# An antibody Fv against a DksA/TraR zinc finger protein

## The covered surface

The antibody covered a glycine-rich loop near the N-terminus of a zinc finger DksA/TraR C4-type domain-containing protein from Pseudomonadota, together with one face of the following helix. All structures and changes in binding described here were predicted by computation, and none was measured.

Target: MSSFTINRVPGGDYMNPAQKEFFEGVLRARLGEVADSARAAKEALAGLGIAADALDQGLIEEERNTLYRTLERLNAQSAEITRAIQAIKDDEYGWCEDTGEEIGLERLIAQPTAKLSAVAQARMESAAAHYNR

Starting Fv: VH: DVQLQESGPSLVKPSQTLSLTCSVTGDSISSDAWSWIRKFPGNRLEYMGYVDGRGSVDYNPSLKSRISITRDTSKNQYYLDLNSVTTEDTATYYCANYPLKYWGQGTLVTVSA VL: DIVLTQSPATLSVTPGNSVSLSCRASQSINNLLHWYQQKSHESPRLLIKFADERMSGIPSRFSGSGSGTDFTLSINSVETEDFGMYFCQQYDDEIYTFGGGTKLEIK

This is the structural model for those sequences.
Amino acid sequence: MSSFTINRVPGGDYMNPAQKEFFEGVLRARLGEVADSARAAKEALAGLGIAADALDQGLIEEERNTLYRTLERLNAQSAEITRAIQAIKDDEYGWCEDTGEEIGLERLIAQPTAKLSAVAQARMESAAAHYNR
Amino acid sequence: DVQLQESGPSLVKPSQTLSLTCSVTGDSISSDAWSWIRKFPGNRLEYMGYVDGRGSVDYNPSLKSRISITRDTSKNQYYLDLNSVTTEDTATYYCANYPLKYWGQGTLVTVSA
Amino acid sequence: DIVLTQSPATLSVTPGNSVSLSCRASQSINNLLHWYQQKSHESPRLLIKFADERMSGIPSRFSGSGSGTDFTLSINSVETEDFGMYFCQQYDDEIYTFGGGTKLEIK
């Protein structure tokens, strides 16, 4: 597995061409992992259809539902990653959607699909917690 | 449209320092990272290293004791110095941007006694 | 160090036929592999990045595939301008390294 650490991000102006190429690599590697997991889940789901004659119907349906939930999660992850890659192409990647400030290189290494700065994210979560009291 | 062009001597004697300049036009070098690559006789390519937008460098370990990459943002140029050359350093030297999308035309440097 | 092994070293083909060029990595590099073309007396040209993303302006007869350790550059219906050297290059664990190249020549 490749190592995408803060020390390997080329320096310079925020989101310069070298940094954009670095984060596209991060995102594309993650997208490949999600695709592999989705393929495995689809194969497992097809295997249940083949093995259905040998297994109890209730257990098969529980496993089927678990695999569908897994595929839904993987599809959502794929969509998030694809959106982030498009944002790189649109020169929007790495900037907070709420404030326009930098999300920051360290935060993007930890969460490559982040759309908000840590401060903006914390404000949203604090506001949500207040209203849910 | 970024363009890169290498310049420097085509002949260097063994034990001397090979010094090359890359001139960049069409964009400022201060905001990006810039690479040196060489191709030996027999078509083997070797990535030599890069200098980034803050002036920090990362060098191929096989060259680390001999290589220096620097830049002058006021001239929009960056440089390669390779110390203590031998005939095995004979190669075509290329400059390029960090992701190796834009390349210079290359300059042949022969190291000969 | 990640070693990239390209095969074959030389590939002779009649224009109009299709070819596949192989690049194998000594350890998994996910999809972090680029393909370059270098024609005689020219600089290398980036064809494919991240294993399968064709660069703008590159003809659709070029395609890349693979992940992990085994990668392929395919050229459907080779044209006379396609002859030259082809290099793979990794962008994973260390400073960039290149494969030894495949020479594509007219049969």

Numbering is sequential along each chain, and antibody residues are marked VH or VL. At the start, VH held target P10 and G11 in the loop and P17 and A18 at the head of the helix. VL lay farther along, where target E21, E24 and R28 flanked G25. Each round was compared with the parent sequence, the best design up to that point.

## VL on the helix, VH on the loop

Round 1 combined VL F50M and VL D92F, and the variant was expected to be a much weaker binder. VL F50 had covered target E21, E24, G25 and R28, whereas methionine reached only E24 and R28. Glycine leaves a flat patch on a helix, which a ring probably fills better than a flexible chain. VL F92 gained packing and a backbone hydrogen bond at target S2, and VL E94 paired with target R8, but the starting sequence remained the parent.

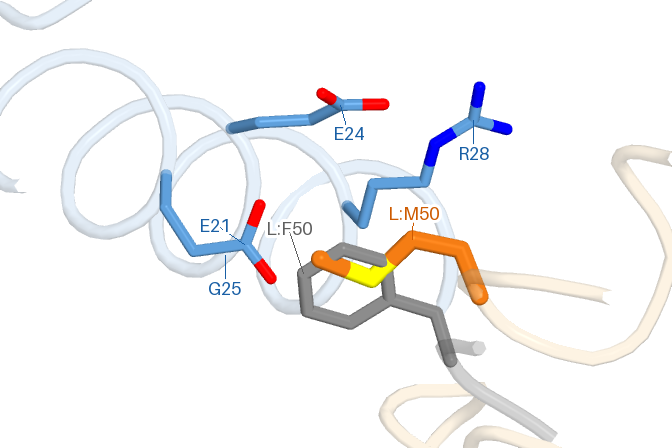
VL F50M beside target E21, E24, G25 and R28, with the old side chain gray, the new one orange and target residues blue. In every panel, a dashed line is a polar contact in that particular model; a bond that most other predictions lack is treated as absent in the text.

In round 2, VH S31F, D52N and Y98R gave a much weaker predicted binder. VH S31 had touched target D13 and N16, VH D52 had hydrogen-bonded to the backbone of target G11, and VH Y98 had rested on target P10 and A18. The variant could not be placed reliably, so its new contacts were unknown.

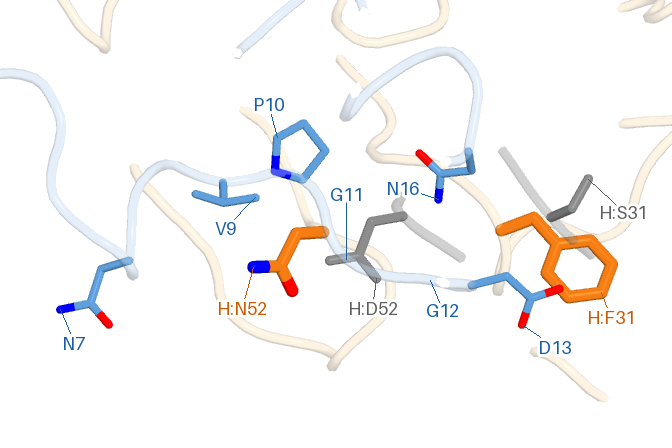
VH S31F and D52N near target P10, G11, D13 and N16.

## CDR-L1, CDR-L3 and the target's glycines

Round 3 introduced VL N30H and Y91S, which together were expected to make a stronger binder. VL N30 had met only target A29. Histidine kept that contact, reached target M1 and E33, and hydrogen-bonded to E33, as suits a ring that can donate to a carboxylate. VL position 91 hardly met the target with either side chain. The histidine therefore seemed the likelier cause, though it was not tested alone. Both replacements entered the parent sequence.

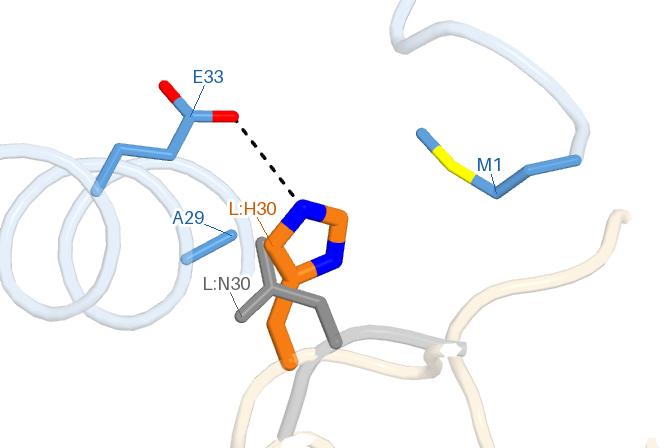
VL N30H with target M1, A29 and E33.

VH G53S and VL D92E followed in round 4, and a much weaker binder was predicted. VH G53 had made a backbone-to-backbone hydrogen bond with target G11, and the VL D92 backbone had bonded to target R8. No dependable pose emerged, but so close an approach to G11 may leave little room for a side chain.

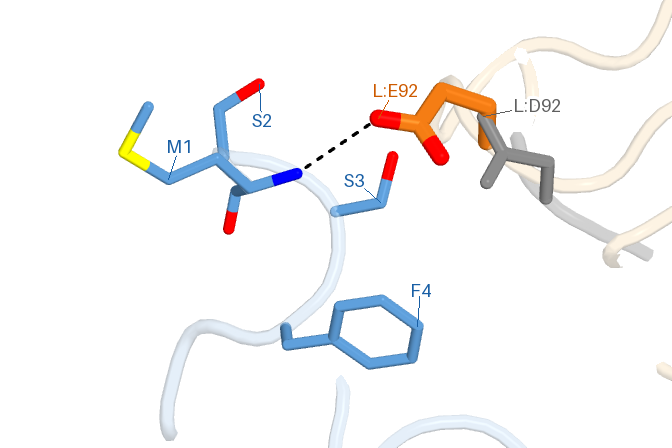
VL D92E near target M1, S2, S3 and F4.

Round 5 tried VL N31H, L32W and D93F, and was expected to yield a weaker binder. VL H31 touched target G32 but gave up the asparagine's packing and backbone hydrogen bond at target R28. VL W32 added target V26 to the leucine's contacts with F4 and G25, while VL F93 lost a backbone bond to target R8. VL H30 also stopped packing against target A29 and E33, suggesting that the larger rings displaced CDR-L1. The round 3 design stayed the parent.

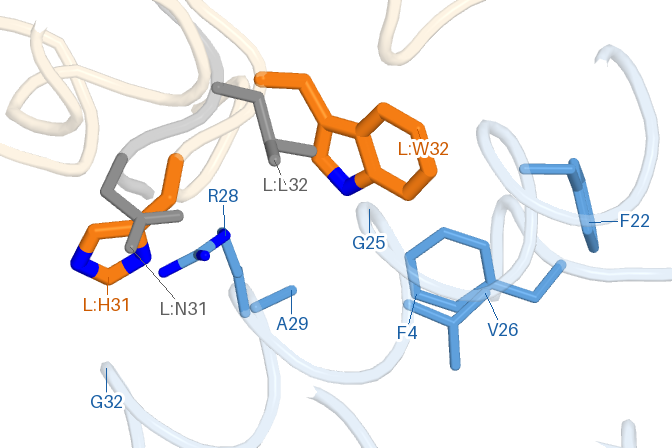
VL L32W and N31H among target F4, G25, V26, R28 and G32.

## The VH loops and the charged helix face

With VH D32W, VH G53Q and VL F50W, round 6 was predicted to be a much weaker binder. VH D32 had sat against target P17 and hydrogen-bonded to the A18 backbone. Aspartate suits the exposed amides at the start of a helix, and tryptophan cannot accept such a bond. The other replacements added bulk at target G11 and G25, although the uncertain pose left any crowding unconfirmed.

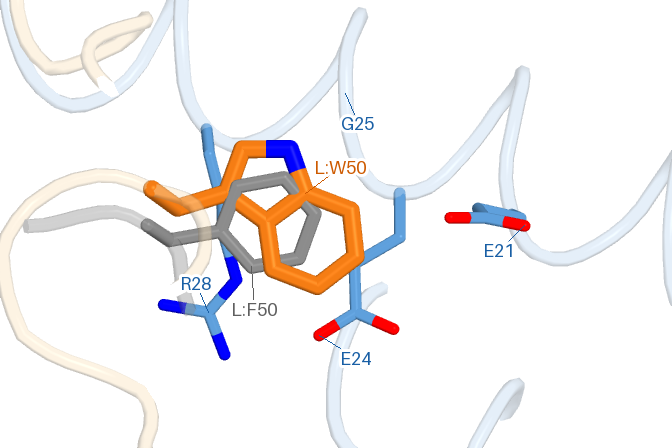
VL F50W beside target E21, E24, G25 and R28.

Round 7 made VH D52I, VH R54Y and VL E94Q, again giving a much weaker expected binder. The old VH residues had lain against target G11, and VL E94 against target R8. Isoleucine could not reproduce the aspartate's hydrogen bond, but there was no trustworthy complex in which to trace the effect.

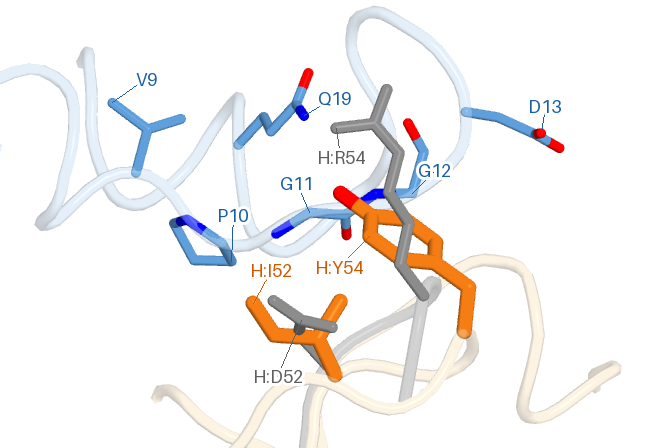
VH R54Y and D52I, laid onto the parent's pose near target P10, G11 and G12.

For round 8, VH D32Y, VH D52G and VL F50L were combined, and the prediction was a far weaker binder. They removed both aspartates that had bonded to the backbone of target A18 and G11, along with the ring over target G25. The pose was too uncertain to separate these losses.

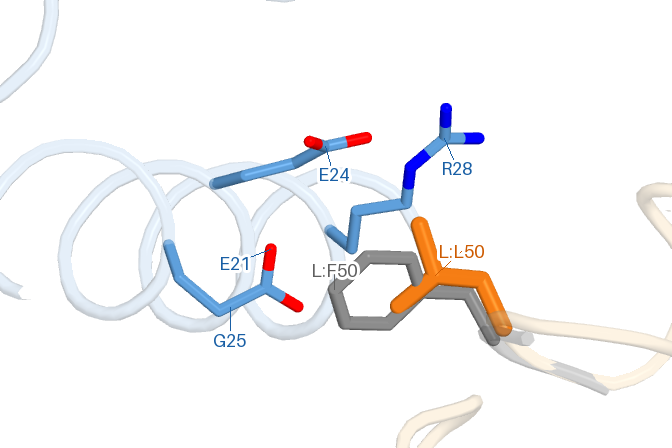
VL F50L, laid onto the parent's pose beside target E21, E24, G25 and R28.

VL L32K and E53K, in round 9, were also expected to make a much weaker binder. VL L32 had touched target F4 and G25, and VL E53 had formed a salt bridge with target R28 despite the nearby E24. Lysines on either side of R28 may have repelled it, though no reliable placement was found.

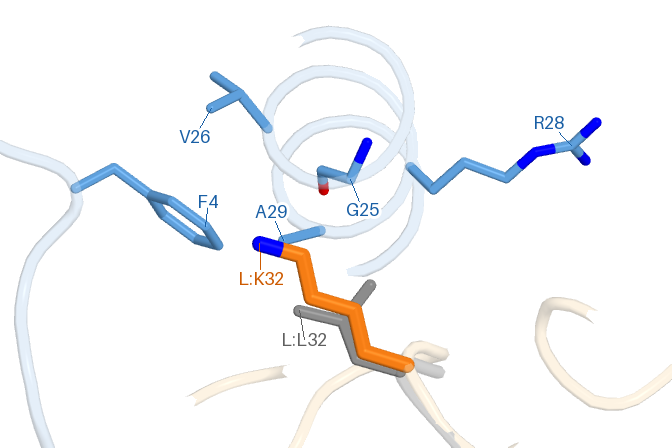
VL L32K, laid onto the parent's pose near target F4, G25 and R28.

## The helix head and target R8

Round 10 paired VH D32E with VL E94R, and a much weaker binder was expected. The longer VH E32 still touched target P17 but lost the hydrogen bond to A18, suggesting that length mattered as well as charge. VL R94 kept the glutamate's contact with target R8 but brought like charges together. VL N31 also lost its bond to the target R28 backbone. The parent was still the round 3 design.

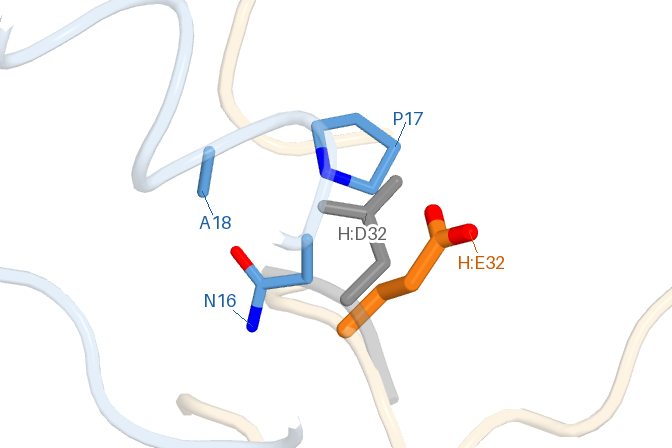
VH D32E with target N16, P17 and A18.

In round 11, VL K49R, D93W and E94W produced a stronger predicted binder. The framework lysine had paired with target E21, while arginine's broader charged group bridged both E21 and E24, despite lying near R28. VL W93 traded a backbone bond to target R8 for packing on target S3, and VL W94 lay against R8, a favorable setting for an aromatic ring. The VL D92 backbone bond to R8 disappeared, but VH D58 gained a salt bridge to that arginine. All three replacements were carried forward, with their separate contributions unresolved.

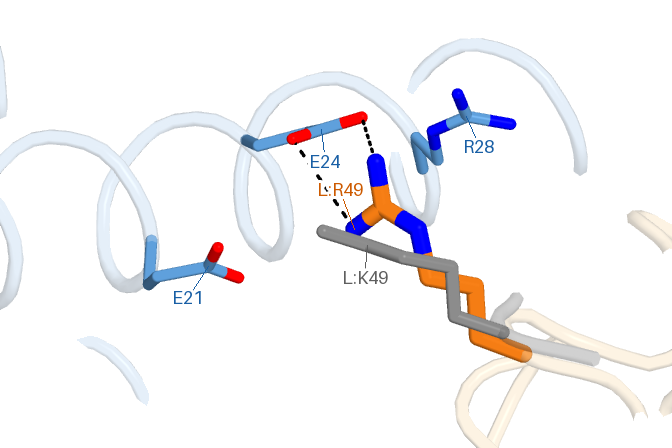
VL K49R with target E21, E24 and R28.

## CDR-L1 and CDR-H2

Round 12 exchanged neighboring side chains through VL N31L and L32N, and was expected to be a stronger binder. VL N31 had by then only rested on target R28, whereas leucine spread over target R28, L31 and G32. VL N32 gave up packing on target F4 and G25 for a hydrogen bond to the G25 backbone. The swap seemed to put a nonpolar group on a nonpolar patch and a donor beside an accessible carbonyl. Although VL W93 lost its packing on target S3, this became the parent sequence.

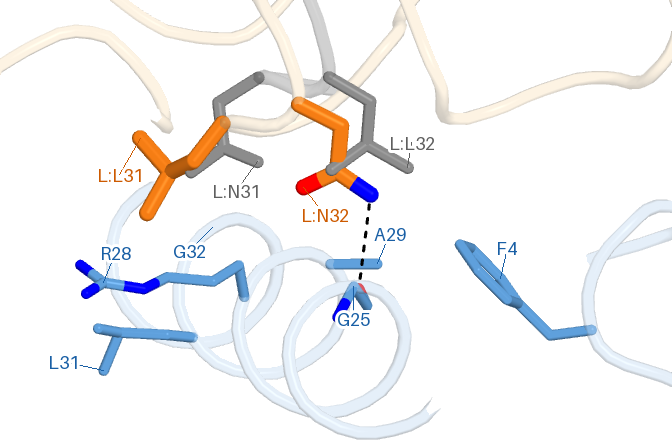
VL L32N and N31L among target G25, R28, L31 and G32.

Round 13 brought VH S31A, VH G53L and VL H30N, predicted to give a much weaker binder. VH S31 had only grazed the target, so filling the glycine position opposite target G11 or removing the histidine bonded to target E33 seemed likelier causes. The variant's position was too doubtful to tell.

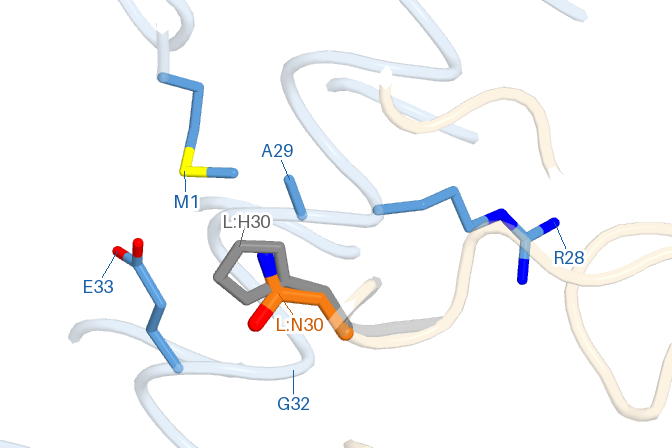
VL H30N, laid onto the parent's pose near target A29, G32 and E33.

VH D58M and VL N32D made up round 14, for which a weaker binder was expected. VH M58 lost the salt bridge to target R8 and found no lasting contact. VL D32 lost the bond to the target G25 backbone, consistent with a carboxylate's inability to donate to a carbonyl. VL W93 shifted from target S2 to S3. Neither replacement was kept.

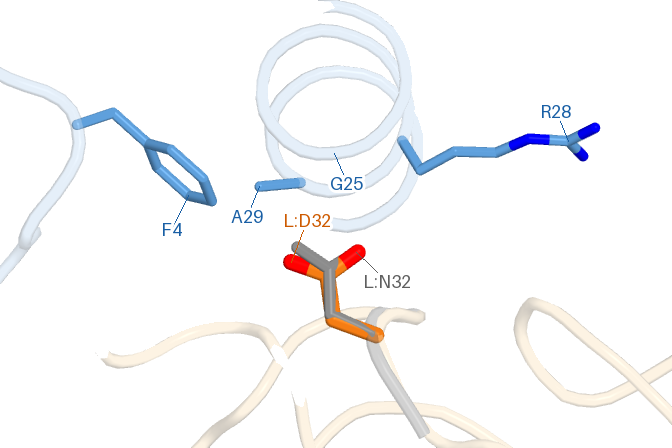
VL N32D near target F4, G25, R28 and A29.

Round 15 combined VH D52S, VL N32M and VL F50L, and the result was a much weaker predicted binder. The old residues had supplied hydrogen bonds to target G11 and G25 and the ring over G25. No credible pose showed what took their place.

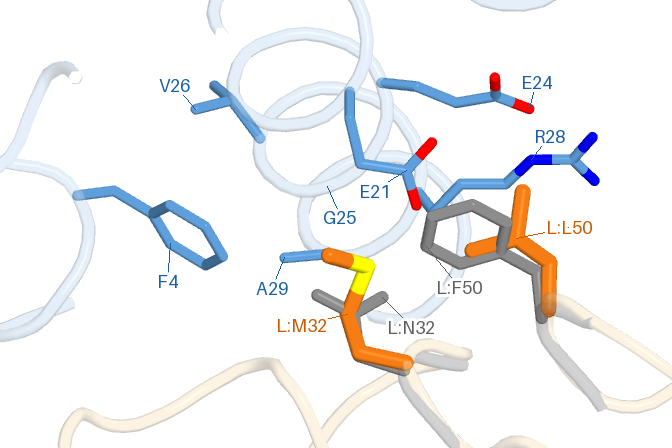
VL F50L and N32M, laid onto the parent's pose near target E24, G25 and R28.

## The resulting complex

The round 12 design was the best overall, with a confidently modelled interface, and was expected to be a much stronger binder than the start. It carried VL N30H, N31L, L32N, K49R, Y91S, D93W and E94W, with VH unchanged.

Final Fv: VH: DVQLQESGPSLVKPSQTLSLTCSVTGDSISSDAWSWIRKFPGNRLEYMGYVDGRGSVDYNPSLKSRISITRDTSKNQYYLDLNSVTTEDTATYYCANYPLKYWGQGTLVTVSA VL: DIVLTQSPATLSVTPGNSVSLSCRASQSIHLNLHWYQQKSHESPRLLIRFADERMSGIPSRFSGSGSGTDFTLSINSVETEDFGMYFCQQSDWWIYTFGGGTKLEIK

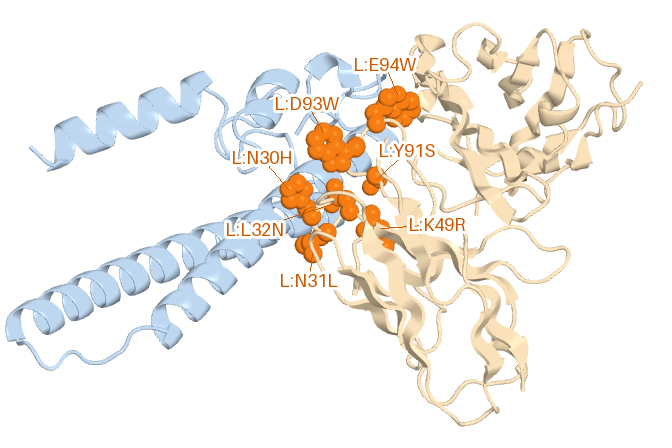
The whole final complex, with the target pale blue, the Fv pale orange and side chains differing from the start as orange spheres.

## What the target wants

At the loop and helix head, the predictions favored short hydrogen-bond acceptors and a close backbone fit: VH D52 and G53 at target G11, and VH D32 at target A18, with VH Y98 covering target P10. Along the helix they favored VL F50 and the donor VL N32 at target G25, nonpolar VL L31 near target L31, and VL H30 at target E33. Charges were best matched locally, with VL R49 at target E21 and E24, VL E53 at target R28, and VH D58 at target R8. Tryptophans at VL 93 and 94 suited the target's N-terminal segment.

The predictions argued against replacing VH D32, D52 or G53 or VL F50, against bulky or charged residues at VL 32, and against positive charge at VL 53 or 94. Because every round changed several residues, these preferences remain inferences from combinations.